User: A glutamate sits amid the largely nonpolar residues of one helical face on my target, a helix-turn-helix transcriptional regulator from Bacilli. I have an antibody Fv directed at that face.

The target is: MAKICPRGFQPEDLEKPTPLLHLLYTQNILQGRWKLLILDFLAKGPQRFSQLQRHLGNLSQGSLTKQLKEMEADGLLQKEIYPQVPPRVDYQLTHKGRDLLPILELMVAYGQAHMPAVEDRENNQRP

The starting Fv is: VH: QVQLKQSGPGLVQPGGSLSITCTVSGFSLDDYFMHWVRQSPGKGLEWLGVILVSGGAVYNTPFTSRLSINKDNSKSQVFFKMNSLQSNDTAIYYCARFPSLYVDSNAYWGQGTLVTVSA VL: DIQMTQSPVILSVSPGERVSFSCRASQSVYNLLHWYQQRTNGSPRLLIKYATTLQSGIPSRFSGSGSGTDFTLSINSVESEDIADYYCQQSVGYTSTFGAGTKLELK

How do they meet?

Advisor: All structures and binding effects here are inferred by computation, not observed. Numbering runs sequentially along each chain, and antibody residues are marked heavy or light.

The glutamate is target E105, touched by heavy L101, light L32 and light Y50. The first two heavy loops cover target H95, R98 and D99, while heavy Y102 reaches target D40. The light chain lies along the helix from target P102 to A113.

User: What does heavy Y102T do?

Advisor: It is predicted to be harmful. This CDR-H3 tyrosine hydrogen-bonds to target D40 and rests against target A43, L101 and L104. Threonine also has a hydroxyl but seems too short for the job, and only grazes the surface. Neighboring heavy L101 gains contact with target L104 but loses its hold on target V108 and its backbone bond to E105. The starting design remains the parent.

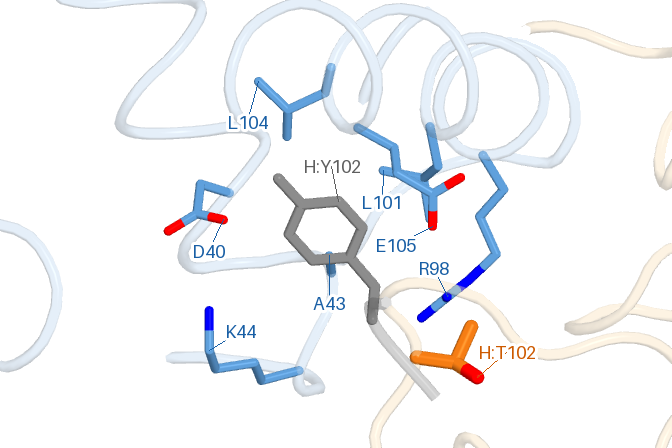
Heavy Y102T near target D40, A43, L101 and L104, with the old side chain gray, the new one orange and target residues blue. Dashes in these pictures mark polar contacts in a single prediction; the description keeps to bonds found in a majority of the models.

User: How about heavy D31I with light S91R?

Advisor: That variant is a better predicted binder and becomes the parent. In CDR-H1, a salt bridge to target R98 gives way to isoleucine packing, plausibly against the arginine's hydrocarbon stem. In CDR-L3, the new arginine only brushes target E105, as serine did, though its charge may suit the acidic neighborhood. The swaps arrive together, so neither can take the credit.

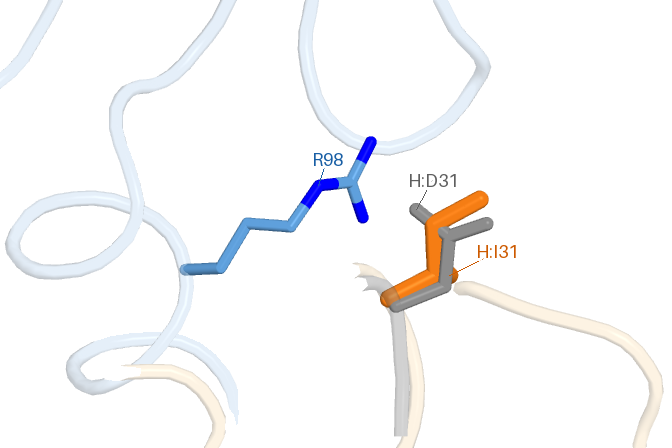
Heavy D31I beside target R98.

User: And heavy I31E/V53Y?

Advisor: The pair is predicted to be harmful, so the parent stays. Glutamate hardly reaches target R98, despite the opposite charge. The CDR-H2 tyrosine keeps valine's contacts and adds a backbone bond to target H95 and packing on D99, but heavy F33 loses its own contact with D99. The added bulk may disturb the fit, though either swap could be responsible.

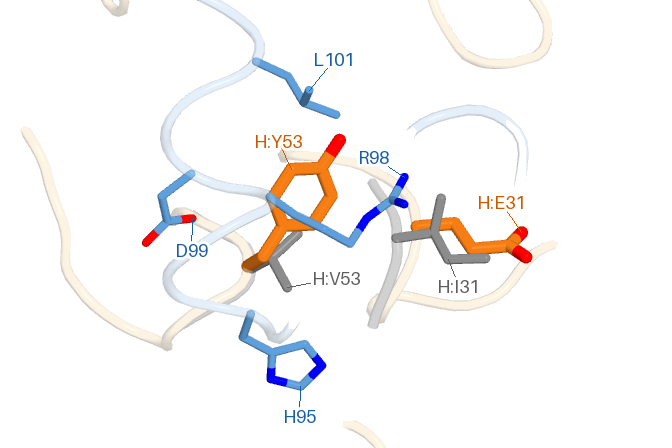
Heavy I31E/V53Y with target H95, R98 and D99.

User: What happens with light Y94D?

Advisor: It makes a poorer predicted binder and is dropped. The CDR-L3 tyrosine covers target P102 and I103 and hydrogen-bonds to the backbone of D99. Aspartate just skims P102, and a short, charged group is probably a poor match for that nonpolar patch.

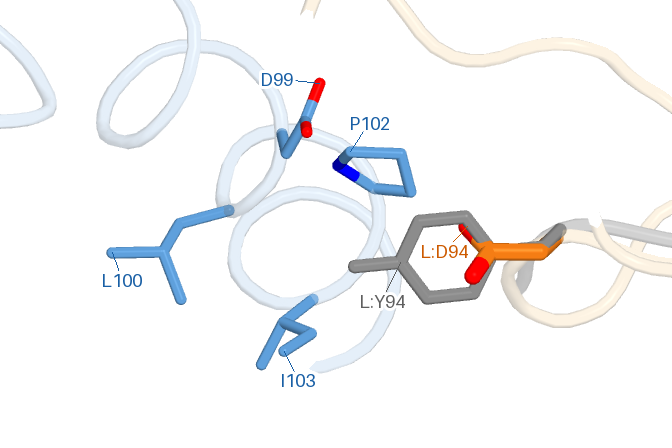
Light Y94D near target D99, P102 and I103.

User: What about heavy S100F?

Advisor: This swap is predicted to be helpful and joins the parent. The CDR-H3 serine makes only glancing contact with target E105, whereas phenylalanine lies against target L101, P102 and E105. The ring likely fills unused space over a mostly nonpolar surface. Light R91 also now forms a salt bridge with E105, which may contribute.

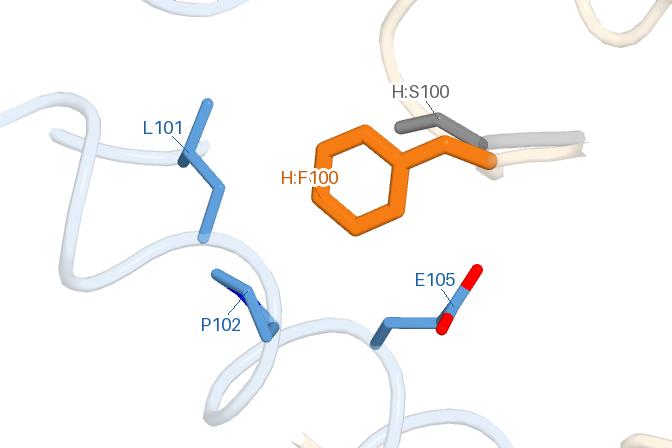
Heavy S100F beside target L101, P102 and E105.

User: How does light L32R fare?

Advisor: The prediction is that it is harmful, and leucine stays. In the parent, this CDR-L1 leucine sits against target E105, L106 and A109. Arginine hydrogen-bonds to the backbone of E105 but forms no salt bridge and lets go of L106. Light N31 also loses a hydrogen bond to target Q112. A compact nonpolar side chain appears to fit here more comfortably.

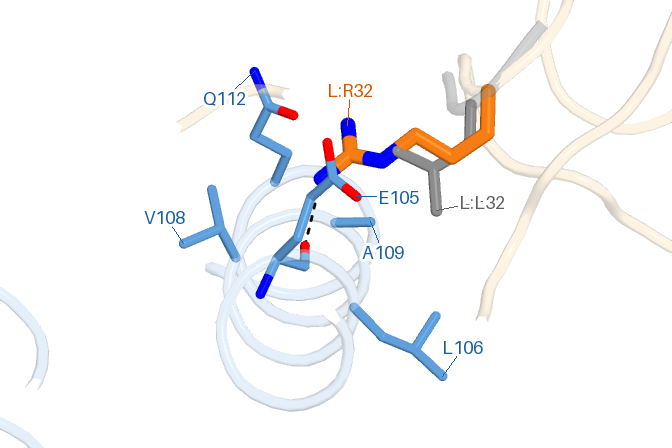
Light L32R with target E105, L106, A109 and Q112.

User: And heavy N106S?

Advisor: It is predicted to be harmless, with no clear gain, so the parent is unchanged. Neither asparagine nor serine makes lasting contact with the target from this part of CDR-H3, which fits the neutral result.

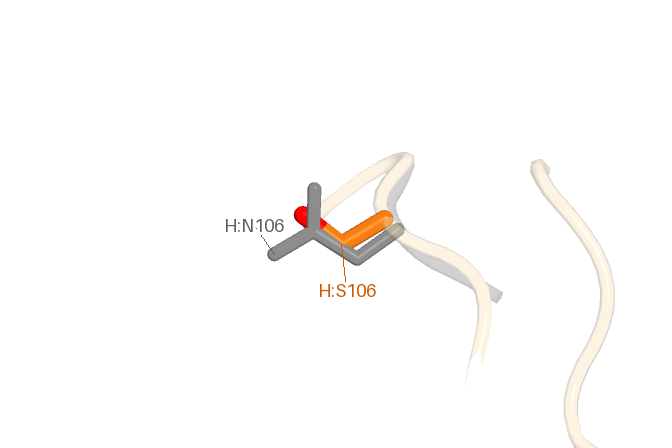
Heavy N106S, with no target residue near enough to be drawn.

User: What if heavy L101F comes with light Y94F?

Advisor: Together they are predicted to be harmless, but they are not carried forward. Heavy F101 keeps the backbone bond and packing with target E105 while losing V108. Light F94 gives up the hydrogen bond to target D99 yet still covers P102 and I103. That suggests the ring matters more than the hydroxyl at light 94, although the two swaps could offset each other.

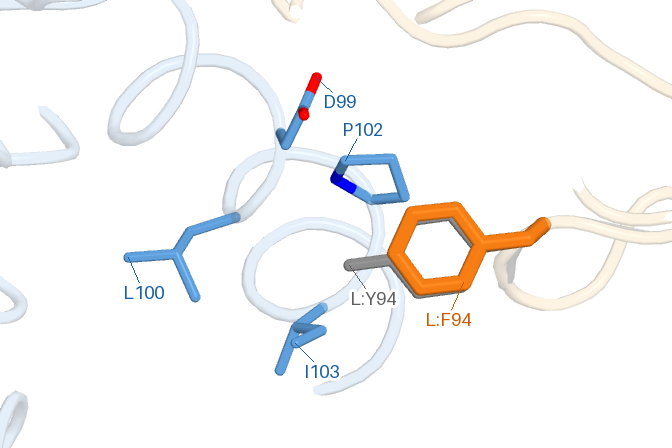
Light Y94F near target D99, P102 and I103.

User: What does light Y30N do?

Advisor: The result is a poorer predicted binder, so the tyrosine is kept. From CDR-L1, it spreads across target L106, A109, Y110 and A113, while asparagine retains only A109. The two small alanines probably leave a flat stretch of helix that a broad ring covers well.

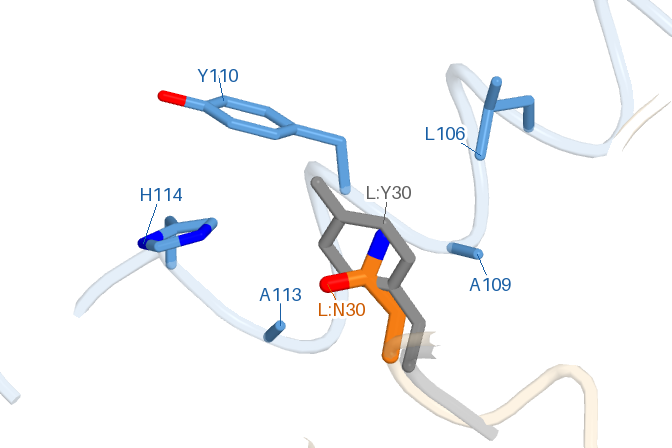
Light Y30N with target L106, A109, Y110 and A113.

User: How about heavy F33W/L52F/Y102L?

Advisor: This combination is predicted to be very harmful and is discarded. In the parent, heavy F33 and L52 both lean on target D99, with F33 also on P102, and heavy Y102 bonds to target D40. The variant cannot be placed reliably on the target, so its contacts are unknown. Crowding near D99 and loss of the tyrosine are both plausible causes.

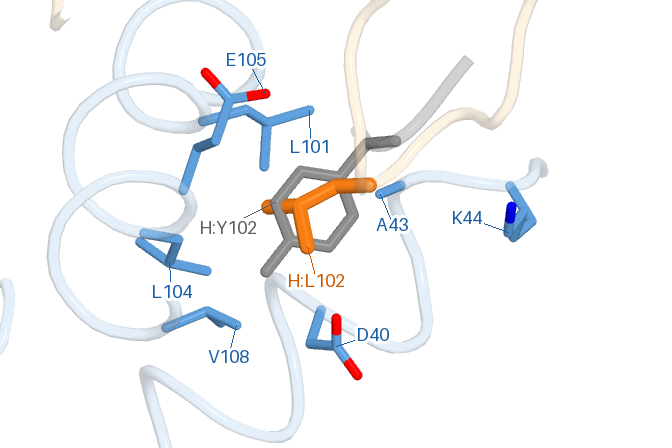
Heavy Y102L, with target D40, A43, L101 and L104 drawn.

User: And heavy F100D?

Advisor: It gives a much poorer predicted binder, and the parent stands. The ring's packing on target L101, P102 and E105 disappears, and a negative charge lands close to E105. Lost nonpolar contact and repulsion probably add up, and a new contact between heavy D30 and target H95 does not compensate.

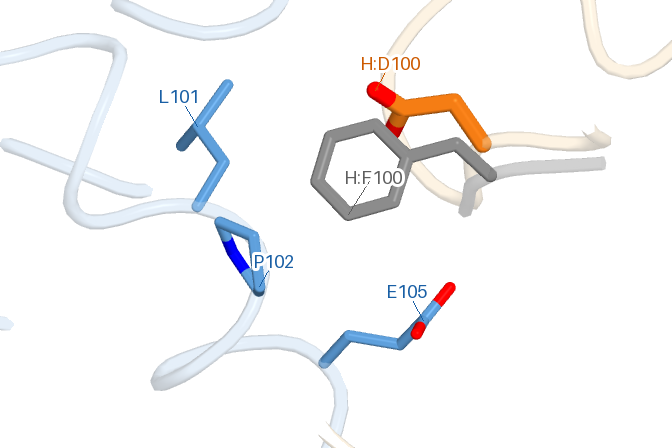
Heavy F100D beside target L101, P102 and E105.

User: What about heavy G56K/V103S/S105G?

Advisor: These swaps are predicted to be helpful as a set, and all three enter the parent. Heavy V103 in CDR-H3 only grazes target R98, and serine there has no stable contact. Heavy 56 in CDR-H2 and heavy 105 in CDR-H3 have none before or after. The contacts do not explain the gain; altered loop shape or overall charge is only a guess.

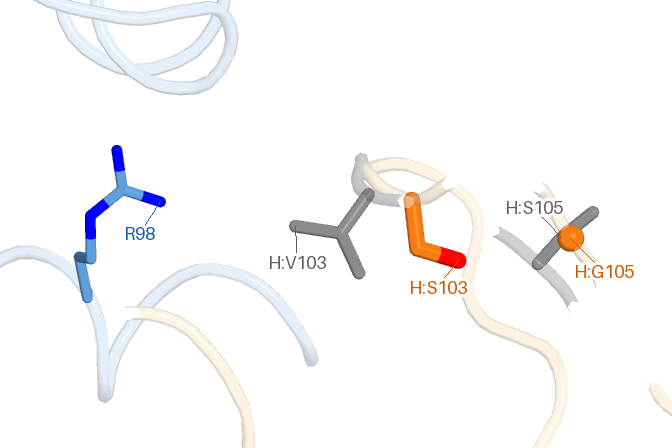
Heavy V103S/S105G, with target R98 drawn.

User: How does heavy L52Y/Y102I turn out?

Advisor: A far poorer predicted binder results, so neither swap is kept. Tyrosine at heavy 52 rests on target D99 just as leucine does. Isoleucine at heavy 102 holds only target A43, losing D40, L101 and L104, and heavy L101 slips off target V108. Given the earlier threonine result, heavy 102 is the likelier cause: nonpolar character without tyrosine's reach and hydroxyl seems insufficient.

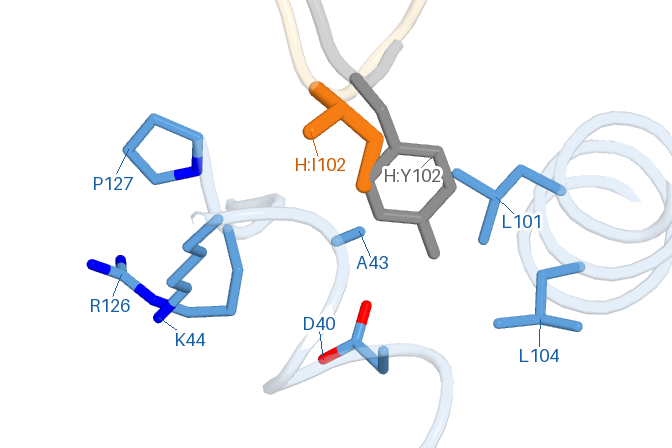
Heavy Y102I near target D40, A43, L101 and L104.

User: And heavy D30S/F33Y/L101F?

Advisor: The trio is predicted to be harmful and is left out. Serine loses the aspartate's hydrogen bond to target H95. Heavy Y33 gains a bond to the backbone of target R98 and keeps P102, but leaves D99, while heavy I31 comes off R98. Heavy F101 again misses target V108. Since that swap appeared in a neutral pair, the CDR-H1 changes are the more likely cause, though none is isolated.

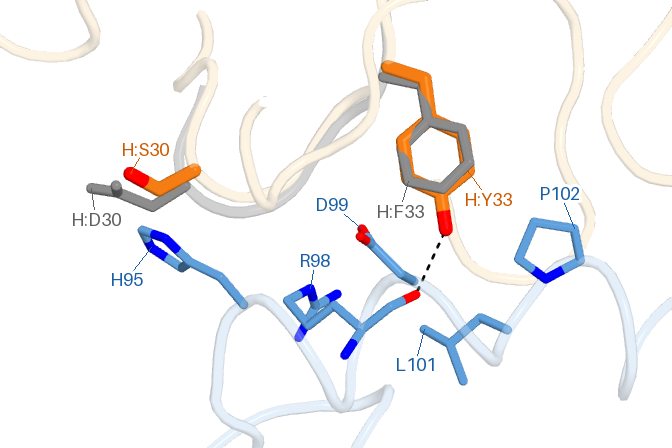
Heavy D30S/F33Y with target H95, R98, D99 and P102.

User: What happens with heavy V53Q/F100R/Y102E?

Advisor: They are predicted to be severely harmful, and the parent is retained. No dependable binding arrangement emerges, so new contacts cannot be read. The variant replaces a valine that sits against target H95 and R98, and removes both CDR-H3 rings that cover target L101. Glutamate at heavy 102 might also be repelled by target D40, but the blame cannot be divided.

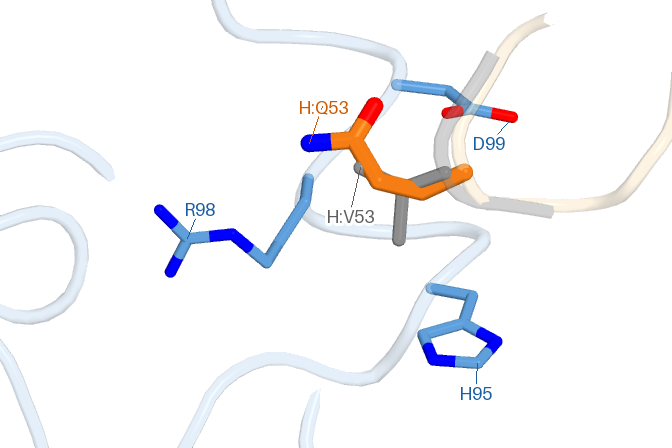
Heavy V53Q, with target H95, R98 and D99 drawn.

User: What about heavy I31D/F100D?

Advisor: This is a poorer predicted binder, and it is not adopted. Heavy D31 packs against target R98 and restores the salt bridge, and light Y50 gains packing on target E105. However, heavy D100 scarcely meets E105, heavy L101 loses its backbone bond to it, and heavy Y102 loses target L104. Removing the phenylalanine probably drives the decline. The drop is smaller than with F100D alone, but the parent differs, so a rescue by heavy D31 is uncertain.

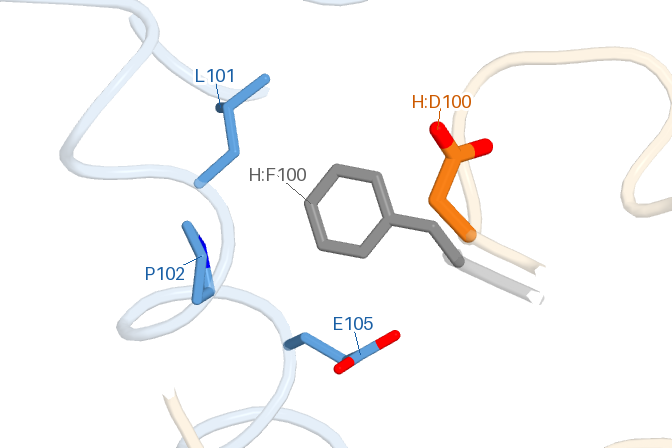
Heavy F100D near target L101, P102 and E105.

User: And light Y94L?

Advisor: Leucine is predicted to be harmful here, so tyrosine remains. It keeps target P102 but loses I103 and the bond to D99. Alongside the aspartate and phenylalanine variants, this suggests the position needs a ring that spans both P102 and I103.

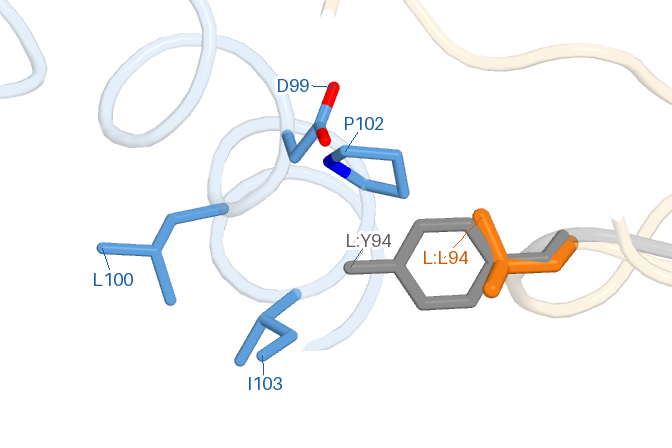
Light Y94L with target D99, P102 and I103.

User: Which design comes out on top?

Advisor: The parent carrying heavy D31I/G56K/S100F/V103S/S105G and light S91R. It is a far better predicted binder than the start, with a confidently modelled interface.

Its sequence is: VH: QVQLKQSGPGLVQPGGSLSITCTVSGFSLDIYFMHWVRQSPGKGLEWLGVILVSGKAVYNTPFTSRLSINKDNSKSQVFFKMNSLQSNDTAIYYCARFPFLYSDGNAYWGQGTLVTVSA VL: DIQMTQSPVILSVSPGERVSFSCRASQSVYNLLHWYQQRTNGSPRLLIKYATTLQSGIPSRFSGSGSGTDFTLSINSVESEDIADYYCQQRVGYTSTFGAGTKLELK

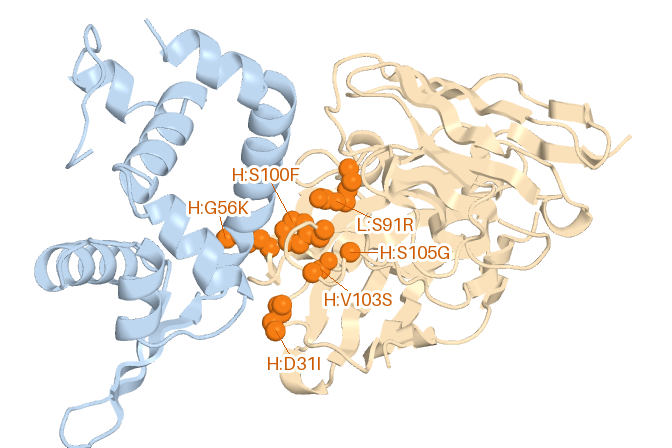
The whole final complex, with the target pale blue, the antibody pale orange and side chains that differ from the start as orange spheres.

User: So what does this target want from a binder?

Advisor: The predictions favor aromatic rings over its nonpolar patches. Tyrosine at heavy 102 bonds to target D40 while covering A43, L101 and L104. Phenylalanine at heavy 100 fills the space by target L101, P102 and E105. Tyrosine at light 30 lies across target L106, A109, Y110 and A113, and tyrosine or probably phenylalanine at light 94 spans target P102 and I103.

Around target E105, the favored design has leucine at light 32, a backbone bond from heavy L101, a hydrogen bond from light Y50 and a salt bridge from light R91. Near target H95, R98 and D99, it uses heavy D30 and S54 for hydrogen bonds and heavy I31, F33, L52 and V53 for packing, though none of these is tested alone.

The predictions argue against replacing the four rings with small or aliphatic side chains, placing an acid at heavy 100, or putting arginine at light 32. Extra bulk near target D99 also looks risky, although it appears only alongside other swaps.